Side-chain swaps in an antibody Fv directed at a Fido domain

The target was a Fido domain-containing protein from Bacillota, with the sequence: MIRVLNIENIILFHEKIIKETGGSKGVRDIRLIESALNRPFMTYDGRDLYSSNIEKIAVIMHSLISNHGFVDGNKRIGIAVMLILLKMNKLMITYTQDELIDLGLKTAEGTIDEKDIINWIKEHIRE

The site lay mainly on two helical stretches, one bearing Asp98, Glu99 and Asp102 and the other running from Asp116 through Glu123 to His124. Loops around Thr94 and the terminal Glu127 bordered this largely acidic surface.

The binder was an antibody Fv, which started as: VH: QVQLVQSGAEVKKPGSSVKVSCKASGGSFSSQRTNWVRQAPGQGLEWMGGIKPGYDLINYAQKFQGRVTITADKSTSTAYMELSSLRSEDTAVYYCARRLRYEGGSPFAMVVWGQGTTVTVSS VL: QSVLTQPPSASGTPGQRVTISCSGSSSLSSNTRINWYQQLPGTAPKLLIYDNNKRPSGVPDRFSGSKSGTSASLAISGLQSEDEADYYCAARDWSLRAIVFGGGIKLTVL

A model of the two together, with the target as the first chain:
């Protein structure tokens, strides 16, 4: 069973990120953040749309960035939550900072989708 | 230390297939990408595809899509590249290569290379 | 046309600093990390520089890499006769889900 973050913890992490790295504080629309956290648990015809932990984590990251639920720092919180959830679920990854920045930028631009993020995670998993 | 040992040279007729093996010793096999790179005589390096066995993540260069099959046998720590419908222009040295894990390292840097397998396609 | 373009050759004399170039197409500029490989005659390629400017263990510090925009450079200071080799730049192309190589450059040490 996937280990997840609650919305309160995500908002606290966002506040810390803004404090440490700059930008405007605040939640623009809390329902957009809730939507991102609920999306991986959606079902269709009684079956999970996103069956693996990697798939669920990728969808959360994509939705946090794309939904724009925070005033600022949506890319940063999306990336941070992905990293935290991977660690919480014992999916250890290795990457360079440039790779991580590029992943976030391409997600925010809309040039990559959830499948691309899933494959990025799989490619970067270490044993 | 990680070593990659490839199968021996092959001479093939046009229209046939070749399957080159790449056995890894030392280091983790399942968690590291094995790439296949070829080099025709007097030409540059050309990436063909790769596999990360632990997650069945397989990628093919578009040029070879439909003719190349890359597989792995985790029990023997061996990756395979099979190229079908061979033509004379497939004459090349075929290399396998993979990264070593290092802190913050890119999964696409090819640190360890096999010795190369010469495949000659002639009638 | 080519995703990564390199001149076909370069030359230098022992002790000189030479710079080897690699130009990325506009379609590749968003996939910015460049690796460099050295290939001595009759041998497999060897990773020389990764992630634009990092050296693997065992590569002398007279080899350095840099990148500005879509252009990457490999600099070799204190050129030695054993540096005569083919040099390839390489990058990950996200849109092709592939690794691409430049055409290679033959460095001659006079």
């Amino acid at each position: 069973m996937i280990r997840v973050l609650n919305i309160e913890n995500i908002i606290l992490f966002h506040e810390k990120i803004i404090k440490e790295t700059g930008g405007s504080k605040g939640v623009r629309d809390i329902r957009l953040i809730e939507s991102a956290l609920n999306r991986p648990f959606m079902t269709y015809d009684g079956r999970d749309l996103y069956s693996s932990n990697i798939e669920k984590i990728a969808v959360i990251m994509h939705s946090l960035i794309s939904n724009h639920g925070f005033v600022d720092g949506n890319k940063r919180i999306g990336i941070a939550v992905m990293l935290i959830l991977l660690k919480m679920n014992k999916l250890m990854i290795t990457y360079t900072q440039d790779e991580l920045i590029d992943l976030g930028l391409k997600t925010a631009e809309g040039t990559i989708d959830e499948k691309d993020i899933i494959n990025w995670i799989k490619e970067h998993i270490r044993e | 230390q990680v070593q990659l040992v490839q199968s021996g040279a092959e001479v093939k007729k046009p229209g046939s297939s070749v399957k080159v093996s790449c056995k890894a010793s030392g280091g983790s096999f399942s968690s590291q990408r094995t790439n296949w790179v070829r080099q025709a005589p007097g030409q540059g390096l050309e990436w063909m595809g790769g596999i990360k066995p632990g997650y069945d993540l397989i990628n093919y260069a578009q040029k070879f899509q439909g003719r190349v099959t890359i597989t792995a046998d985790k029990s023997t720590s061996t990756a395979y590249m099979e190229l079908s419908s061979l033509r004379s222009e497939d004459t090349a040295v075929y290399y396998c290569a993979r990264r070593l894990r290092y802190e913050g390292g890119s999964p696409f840097a090819m640190v360890v290379w096999g010795q190369g397998t010469t495949v000659t396609v002639s009638s | 046309q080519s995703v990564l373009t390199q001149p076909p050759s370069a030359s230098g004399t022992p002790g000189q600093r030479v710079t080897i170039s690699c130009s990325g197409s506009s379609s590749l500029s968003s996939n910015t990390r460049i690796n460099w490989y050295q290939q001595l005659p009759g041998t497999a390629p060897k990773l020389l520089i990764y992630d634009n400017n990092k050296r693997p263990s065992g590569v002398p510090d007279r080899f350095s890499g840099s990148k500005s925009g879509t252009s990457a450079s490999l600099a070799i200071s204190g050129l030695q006769s054993e540096d005569e080799a083919d040099y390839y730049c390489a990058a990950r192309d996200w849109s092709l889900r592939a690794i691409v190589f430049g055409g290679g450059i033959k460095l001659t040490v006079l």

Numbering is sequential along each chain. Binder residues are marked heavy or light, and all others belong to the target. All structures and binding outcomes were computed, and none was measured. Each variant was made from the best design so far, called the working design, and compared with it.

The first variant combined heavy Arg33Pro with heavy Asn59Asp and was predicted to leave binding about the same. Heavy Arg33 had rested against Glu123 and formed a salt bridge with it, whereas proline made no lasting contact, and the new aspartate put a like charge near that glutamate. The binder shifted and found hydrogen bonds to Thr94, Lys122 and Arg126, which may have offset these costs. Neither swap was kept.

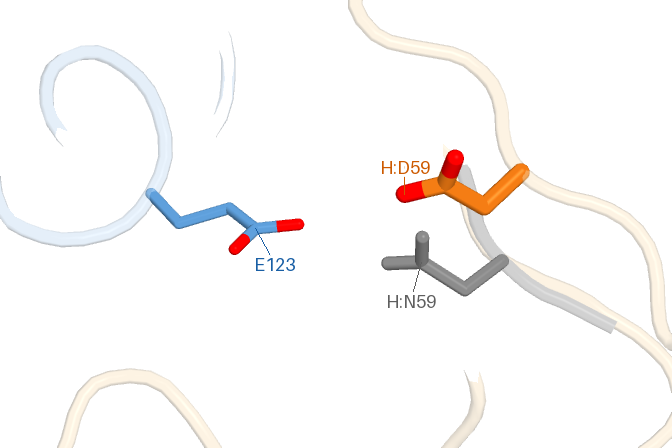
Heavy Asn59Asp beside Glu123, with the old side chain gray, the new one orange and the target residue blue. Dashes in these pictures mark polar contacts in a single prediction; only those that persist from model to model count as bonds in the text.

Once light Asn31Tyr was introduced, the Fv became a tighter binder in the model. The asparagine had only grazed Asp102, while the tyrosine lay against Asp98, Ile101, Asp102 and Leu105. Its broad ring probably helped by covering successive turns of the helix, and the swap entered the working design.

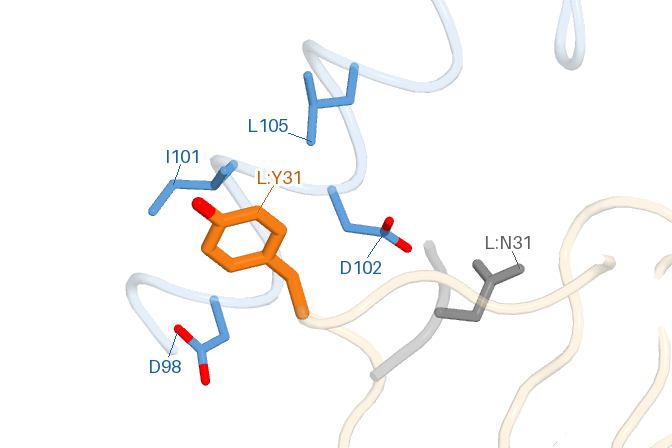
Light Asn31Tyr with Asp98, Ile101, Asp102 and Leu105, the old binder laid onto the new pose.

Between the working design and a variant carrying heavy Ser31Gly and heavy Gly104Ser, the prediction favored neither. Glycine loosened the contact of heavy position 31 with Glu127, and heavy position 104 lost its faint touch on Thr94. These contacts seemed to matter little, and the pair was set aside.

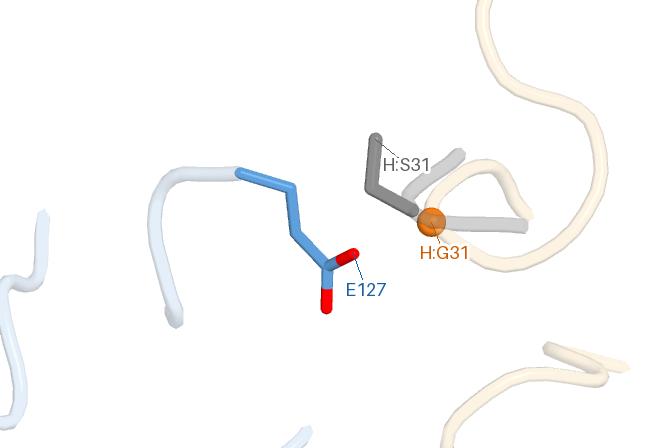
Heavy Ser31Gly beside Glu127.

Heavy Gln32Lys with light Asn52Asp counted as a loss for predicted binding. The lysine gained a salt bridge to Glu127 where glutamine had made no steady contact, but light position 52, previously just brushing Asp98, now held a negative charge near it. Repulsion may have outweighed the new bridge, although the swaps were not tested separately. Both were dropped.

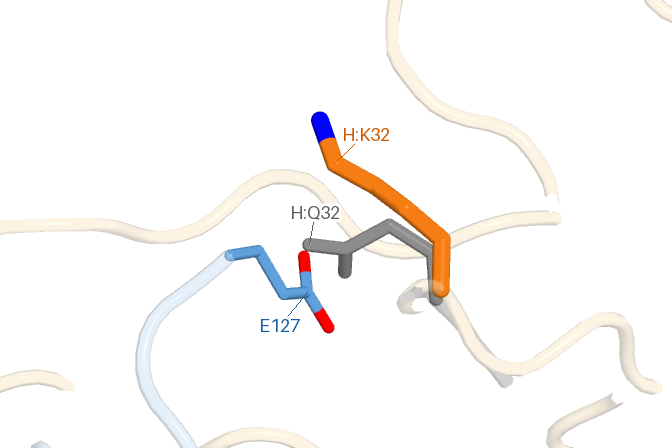
Heavy Gln32Lys beside Glu127.

With heavy Leu57His and light Thr32Arg, the modelled interaction was severely undermined. The leucine had lain against Asn119 and Glu123, and the threonine had scarcely reached Asp102. The variant could not be placed reliably on the target, so its contacts could not show which swap was responsible. It was not carried forward.

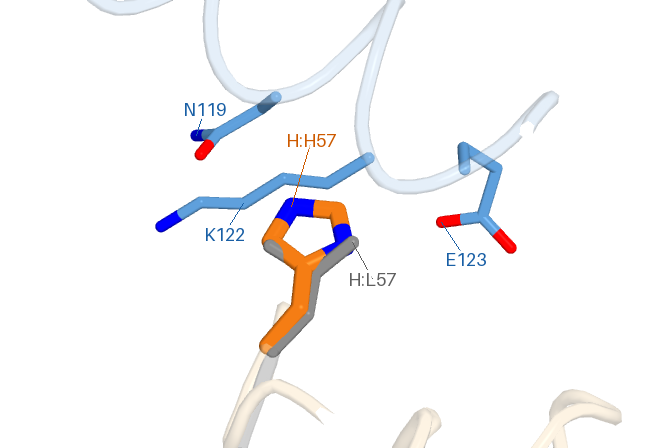
Heavy Leu57His with Asn119, Lys122 and Glu123, the variant laid onto the earlier design's pose.

Relative to the working design, heavy Arg33Tyr with heavy Leu57Ser gave a poorer predicted binder. The tyrosine still touched Glu123 but could not form a salt bridge, a role that light Arg92 took up. The small serine contacted Lys122 in place of Asn119 and Glu123. Both variants lacking heavy Leu57 had thus fared badly, suggesting that its nonpolar bulk was useful, though each carried a second swap. The working design stood.

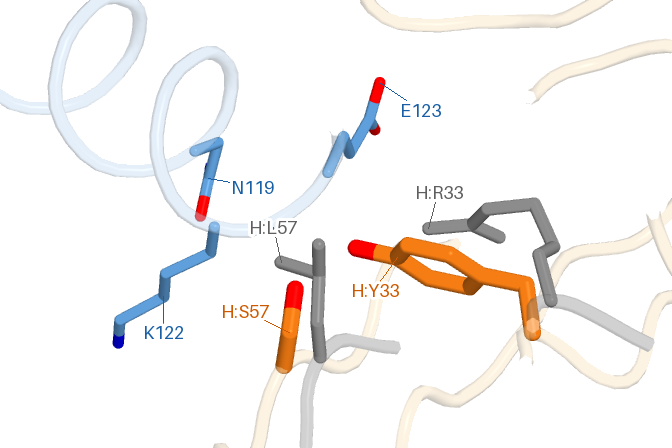
Heavy Leu57Ser and heavy Arg33Tyr with Asn119, Lys122 and Glu123.

Heavy Arg99Pro with heavy Pro107Ala appeared in the calculations to compromise binding. Heavy position 99 had no steady target contact in either form. Heavy Pro107 had fitted against Glu123 and His124, whereas alanine hardly reached Glu123, and light Arg33 also lost its salt bridge to Asp98. Because proline restricts the backbone, either swap could have reshaped the third heavy-chain binding loop. Neither was retained.

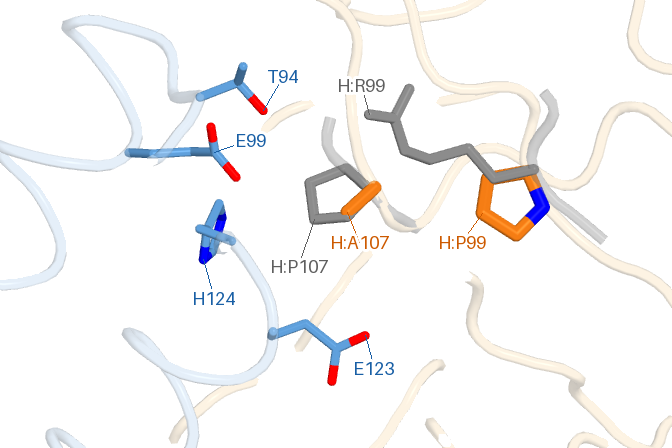
Heavy Pro107Ala and heavy Arg99Pro with Thr94, Glu99, Glu123 and His124.

Once light Asn52Leu was made, the Fv became a far weaker predicted binder. Only a marginal contact with Asp98 disappeared at that position, too little to explain the result directly. However, the binder shifted, and despite some new contacts, light Tyr31 came away from Asp98 and Ile101 and heavy Arg33 no longer rested on Glu123. Together with the aspartate variant, this hinted that a neutral polar residue suited light position 52, and the asparagine stayed.

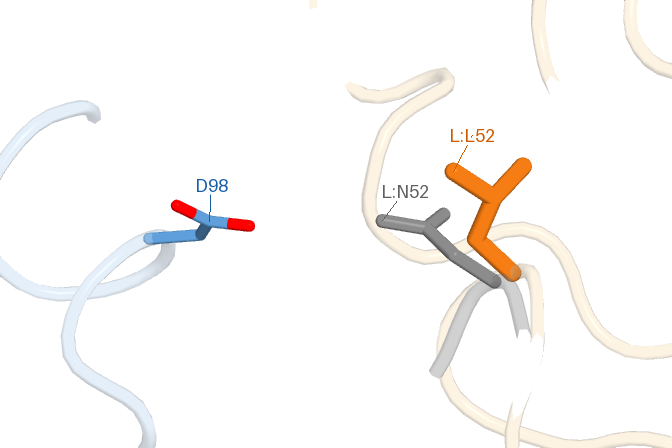
Light Asn52Leu beside Asp98.

Of the working design and the heavy Arg33Ile variant, the better predicted binder was the variant. Isoleucine gave up the salt bridge but stayed against Glu123, which gained a hydrogen bond from heavy Asn59 and a salt bridge from light Arg92. Heavy Tyr55 also met Ile54. The light Arg92 bridge had appeared in two poorer variants, so it was unlikely to be the whole explanation. A compact side chain may have supported Glu123 while leaving room for several polar partners. The swap was adopted.

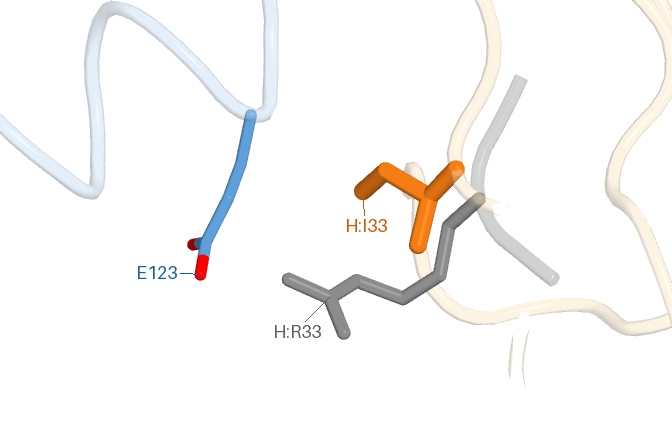
Heavy Arg33Ile beside Glu123.

Light Tyr31Asn with light Arg33Gly was a gain for computed binding. The restored asparagine lost Leu105 but, unlike at the start, lay against Asp98, Ile101 and Asp102. Glycine surrendered the salt bridge to Asp98, while the backbone of heavy Gly105 gained hydrogen bonds to Thr94 and Tyr95. Removing the long arginine may have let the heavy-chain loop settle, although that swap was not isolated. Both were carried forward.

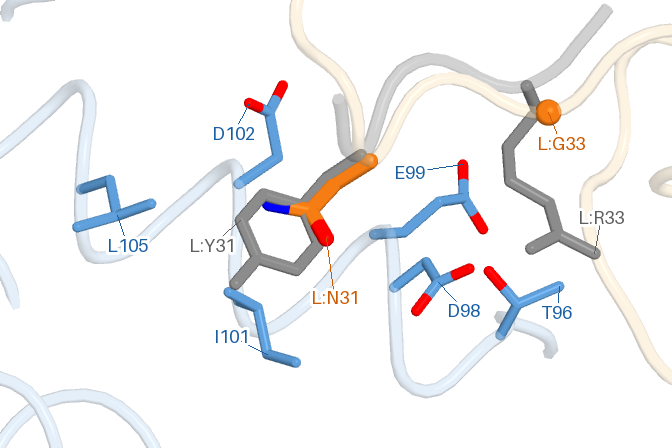
Light Tyr31Asn and light Arg33Gly with Thr96, Asp98, Glu99, Ile101, Asp102 and Leu105.

Through heavy Phe108Tyr and light Gly33Ile, the predicted interaction was reinforced. The tyrosine preserved the ring's contacts with Glu123 and His124 and added a hydrogen bond to Glu123. The isoleucine reached Thr96 and Glu99, where glycine had offered nothing, and light Asn31 gained a hydrogen bond to Asp98. Either the added hydroxyl or the added bulk could have helped, and the two joined the working design together.

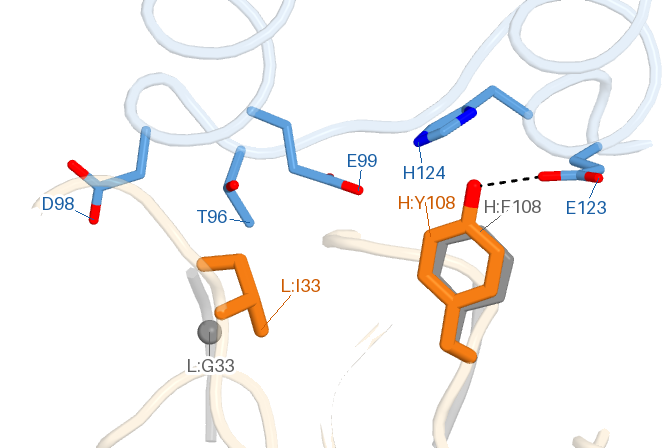
Heavy Phe108Tyr and light Gly33Ile with Thr96, Asp98, Glu99, Glu123 and His124.

Compared with this working design, heavy Tyr102Ser gave an equivalent binder in the model. The tyrosine had leaned on Arg126, whereas serine only skimmed Arg126 and Thr94. The ring therefore seemed dispensable, but the swap brought no advantage and was left out.

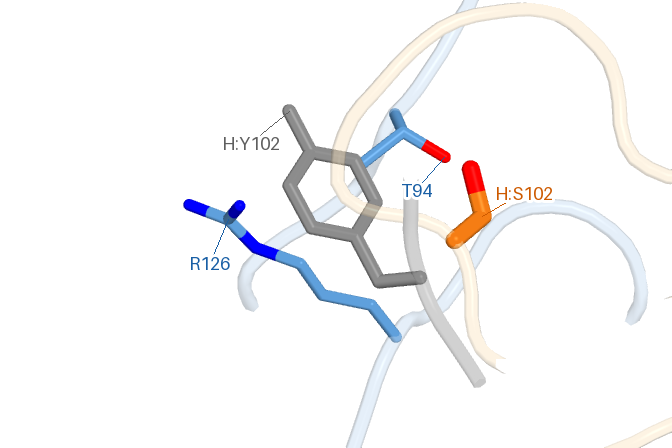
Heavy Tyr102Ser with Thr94 and Arg126.

Light Ser29Trp was computed to be neutral. The serine's hydrogen bond to Asp102 vanished, and tryptophan found no steady partner. Light Asn31 also let go of Asp98, but new hydrogen bonds from light Asn52 to Asp98 and from the light Leu28 backbone to Lys106 may have compensated. The serine was retained.

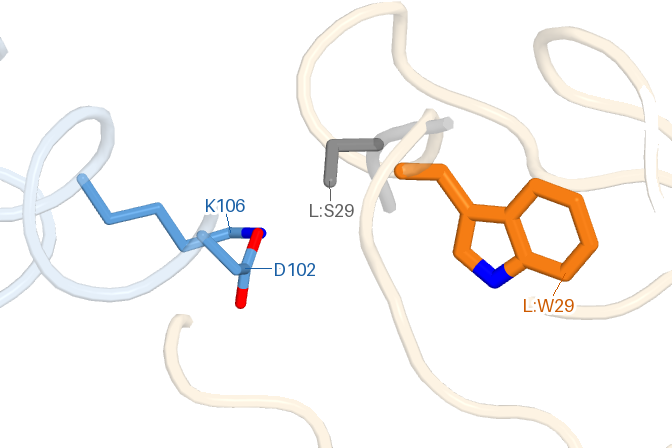
Light Ser29Trp with Asp102 and Lys106.

Once heavy Asn59His and heavy Ser106Gly were introduced, predicted binding became neither tighter nor weaker. Histidine kept the hydrogen bond to Glu123 and added contact with Asn119, while glycine largely withdrew from Glu99. Gains and losses elsewhere seemed to balance, and the pair was not adopted.

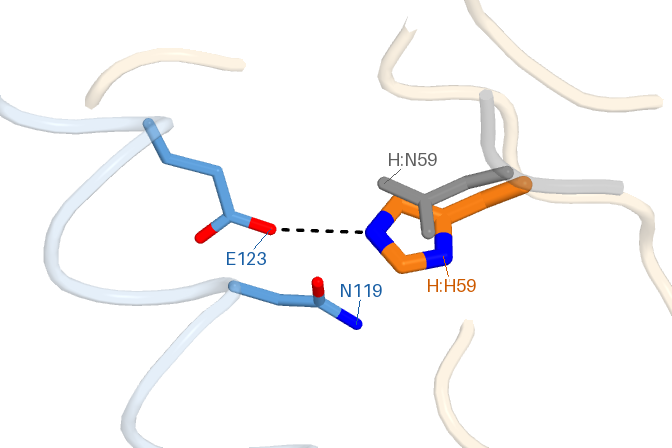
Heavy Asn59His with Asn119 and Glu123.

The best design overall differed from the start by heavy Arg33Ile, heavy Phe108Tyr and light Arg33Ile. It was predicted to bind far better than the start, with a confidently modelled interface, and its sequence was: VH: QVQLVQSGAEVKKPGSSVKVSCKASGGSFSSQITNWVRQAPGQGLEWMGGIKPGYDLINYAQKFQGRVTITADKSTSTAYMELSSLRSEDTAVYYCARRLRYEGGSPYAMVVWGQGTTVTVSS VL: QSVLTQPPSASGTPGQRVTISCSGSSSLSSNTIINWYQQLPGTAPKLLIYDNNKRPSGVPDRFSGSKSGTSASLAISGLQSEDEADYYCAARDWSLRAIVFGGGIKLTVL

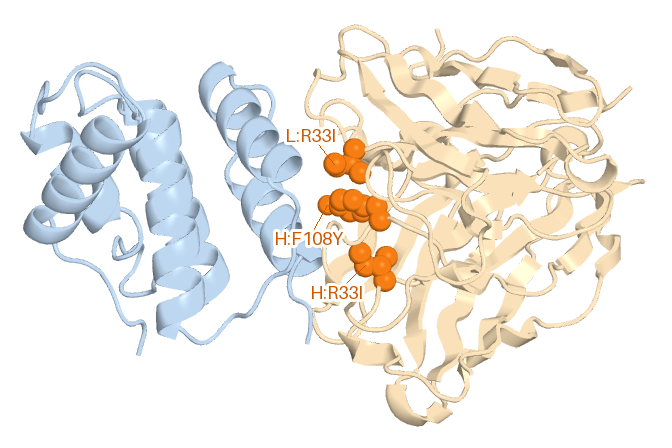
The whole final complex, with the target pale blue, the binder pale orange and the side chains that differ from the start as orange spheres.

The predictions favored a binder that surrounded Glu123 with close packing from heavy Ile33, Leu57 and Pro107, hydrogen bonds from heavy Tyr108 and an asparagine or histidine at heavy position 59, and a positive charge from light Arg92. Along Thr94 to Asp102, they favored a branched nonpolar residue at light position 33, a residue able to lie along the helix at light position 31, and backbone hydrogen bonds from heavy Gly105. Heavy Lys52 and Tyr55 held the target's terminal segment, and light Trp94 and Arg97 met the surface around Asp116, though none of these was varied.

The predictions disfavored leucine at light position 52 and, less certainly because the swaps were paired, an acid there, a polar replacement for heavy Leu57, or moving the proline within the third heavy-chain loop. Although the site was acidic, adding a salt bridge did not ensure a gain, and at position 33 of both chains the favored design carried isoleucine in place of arginine.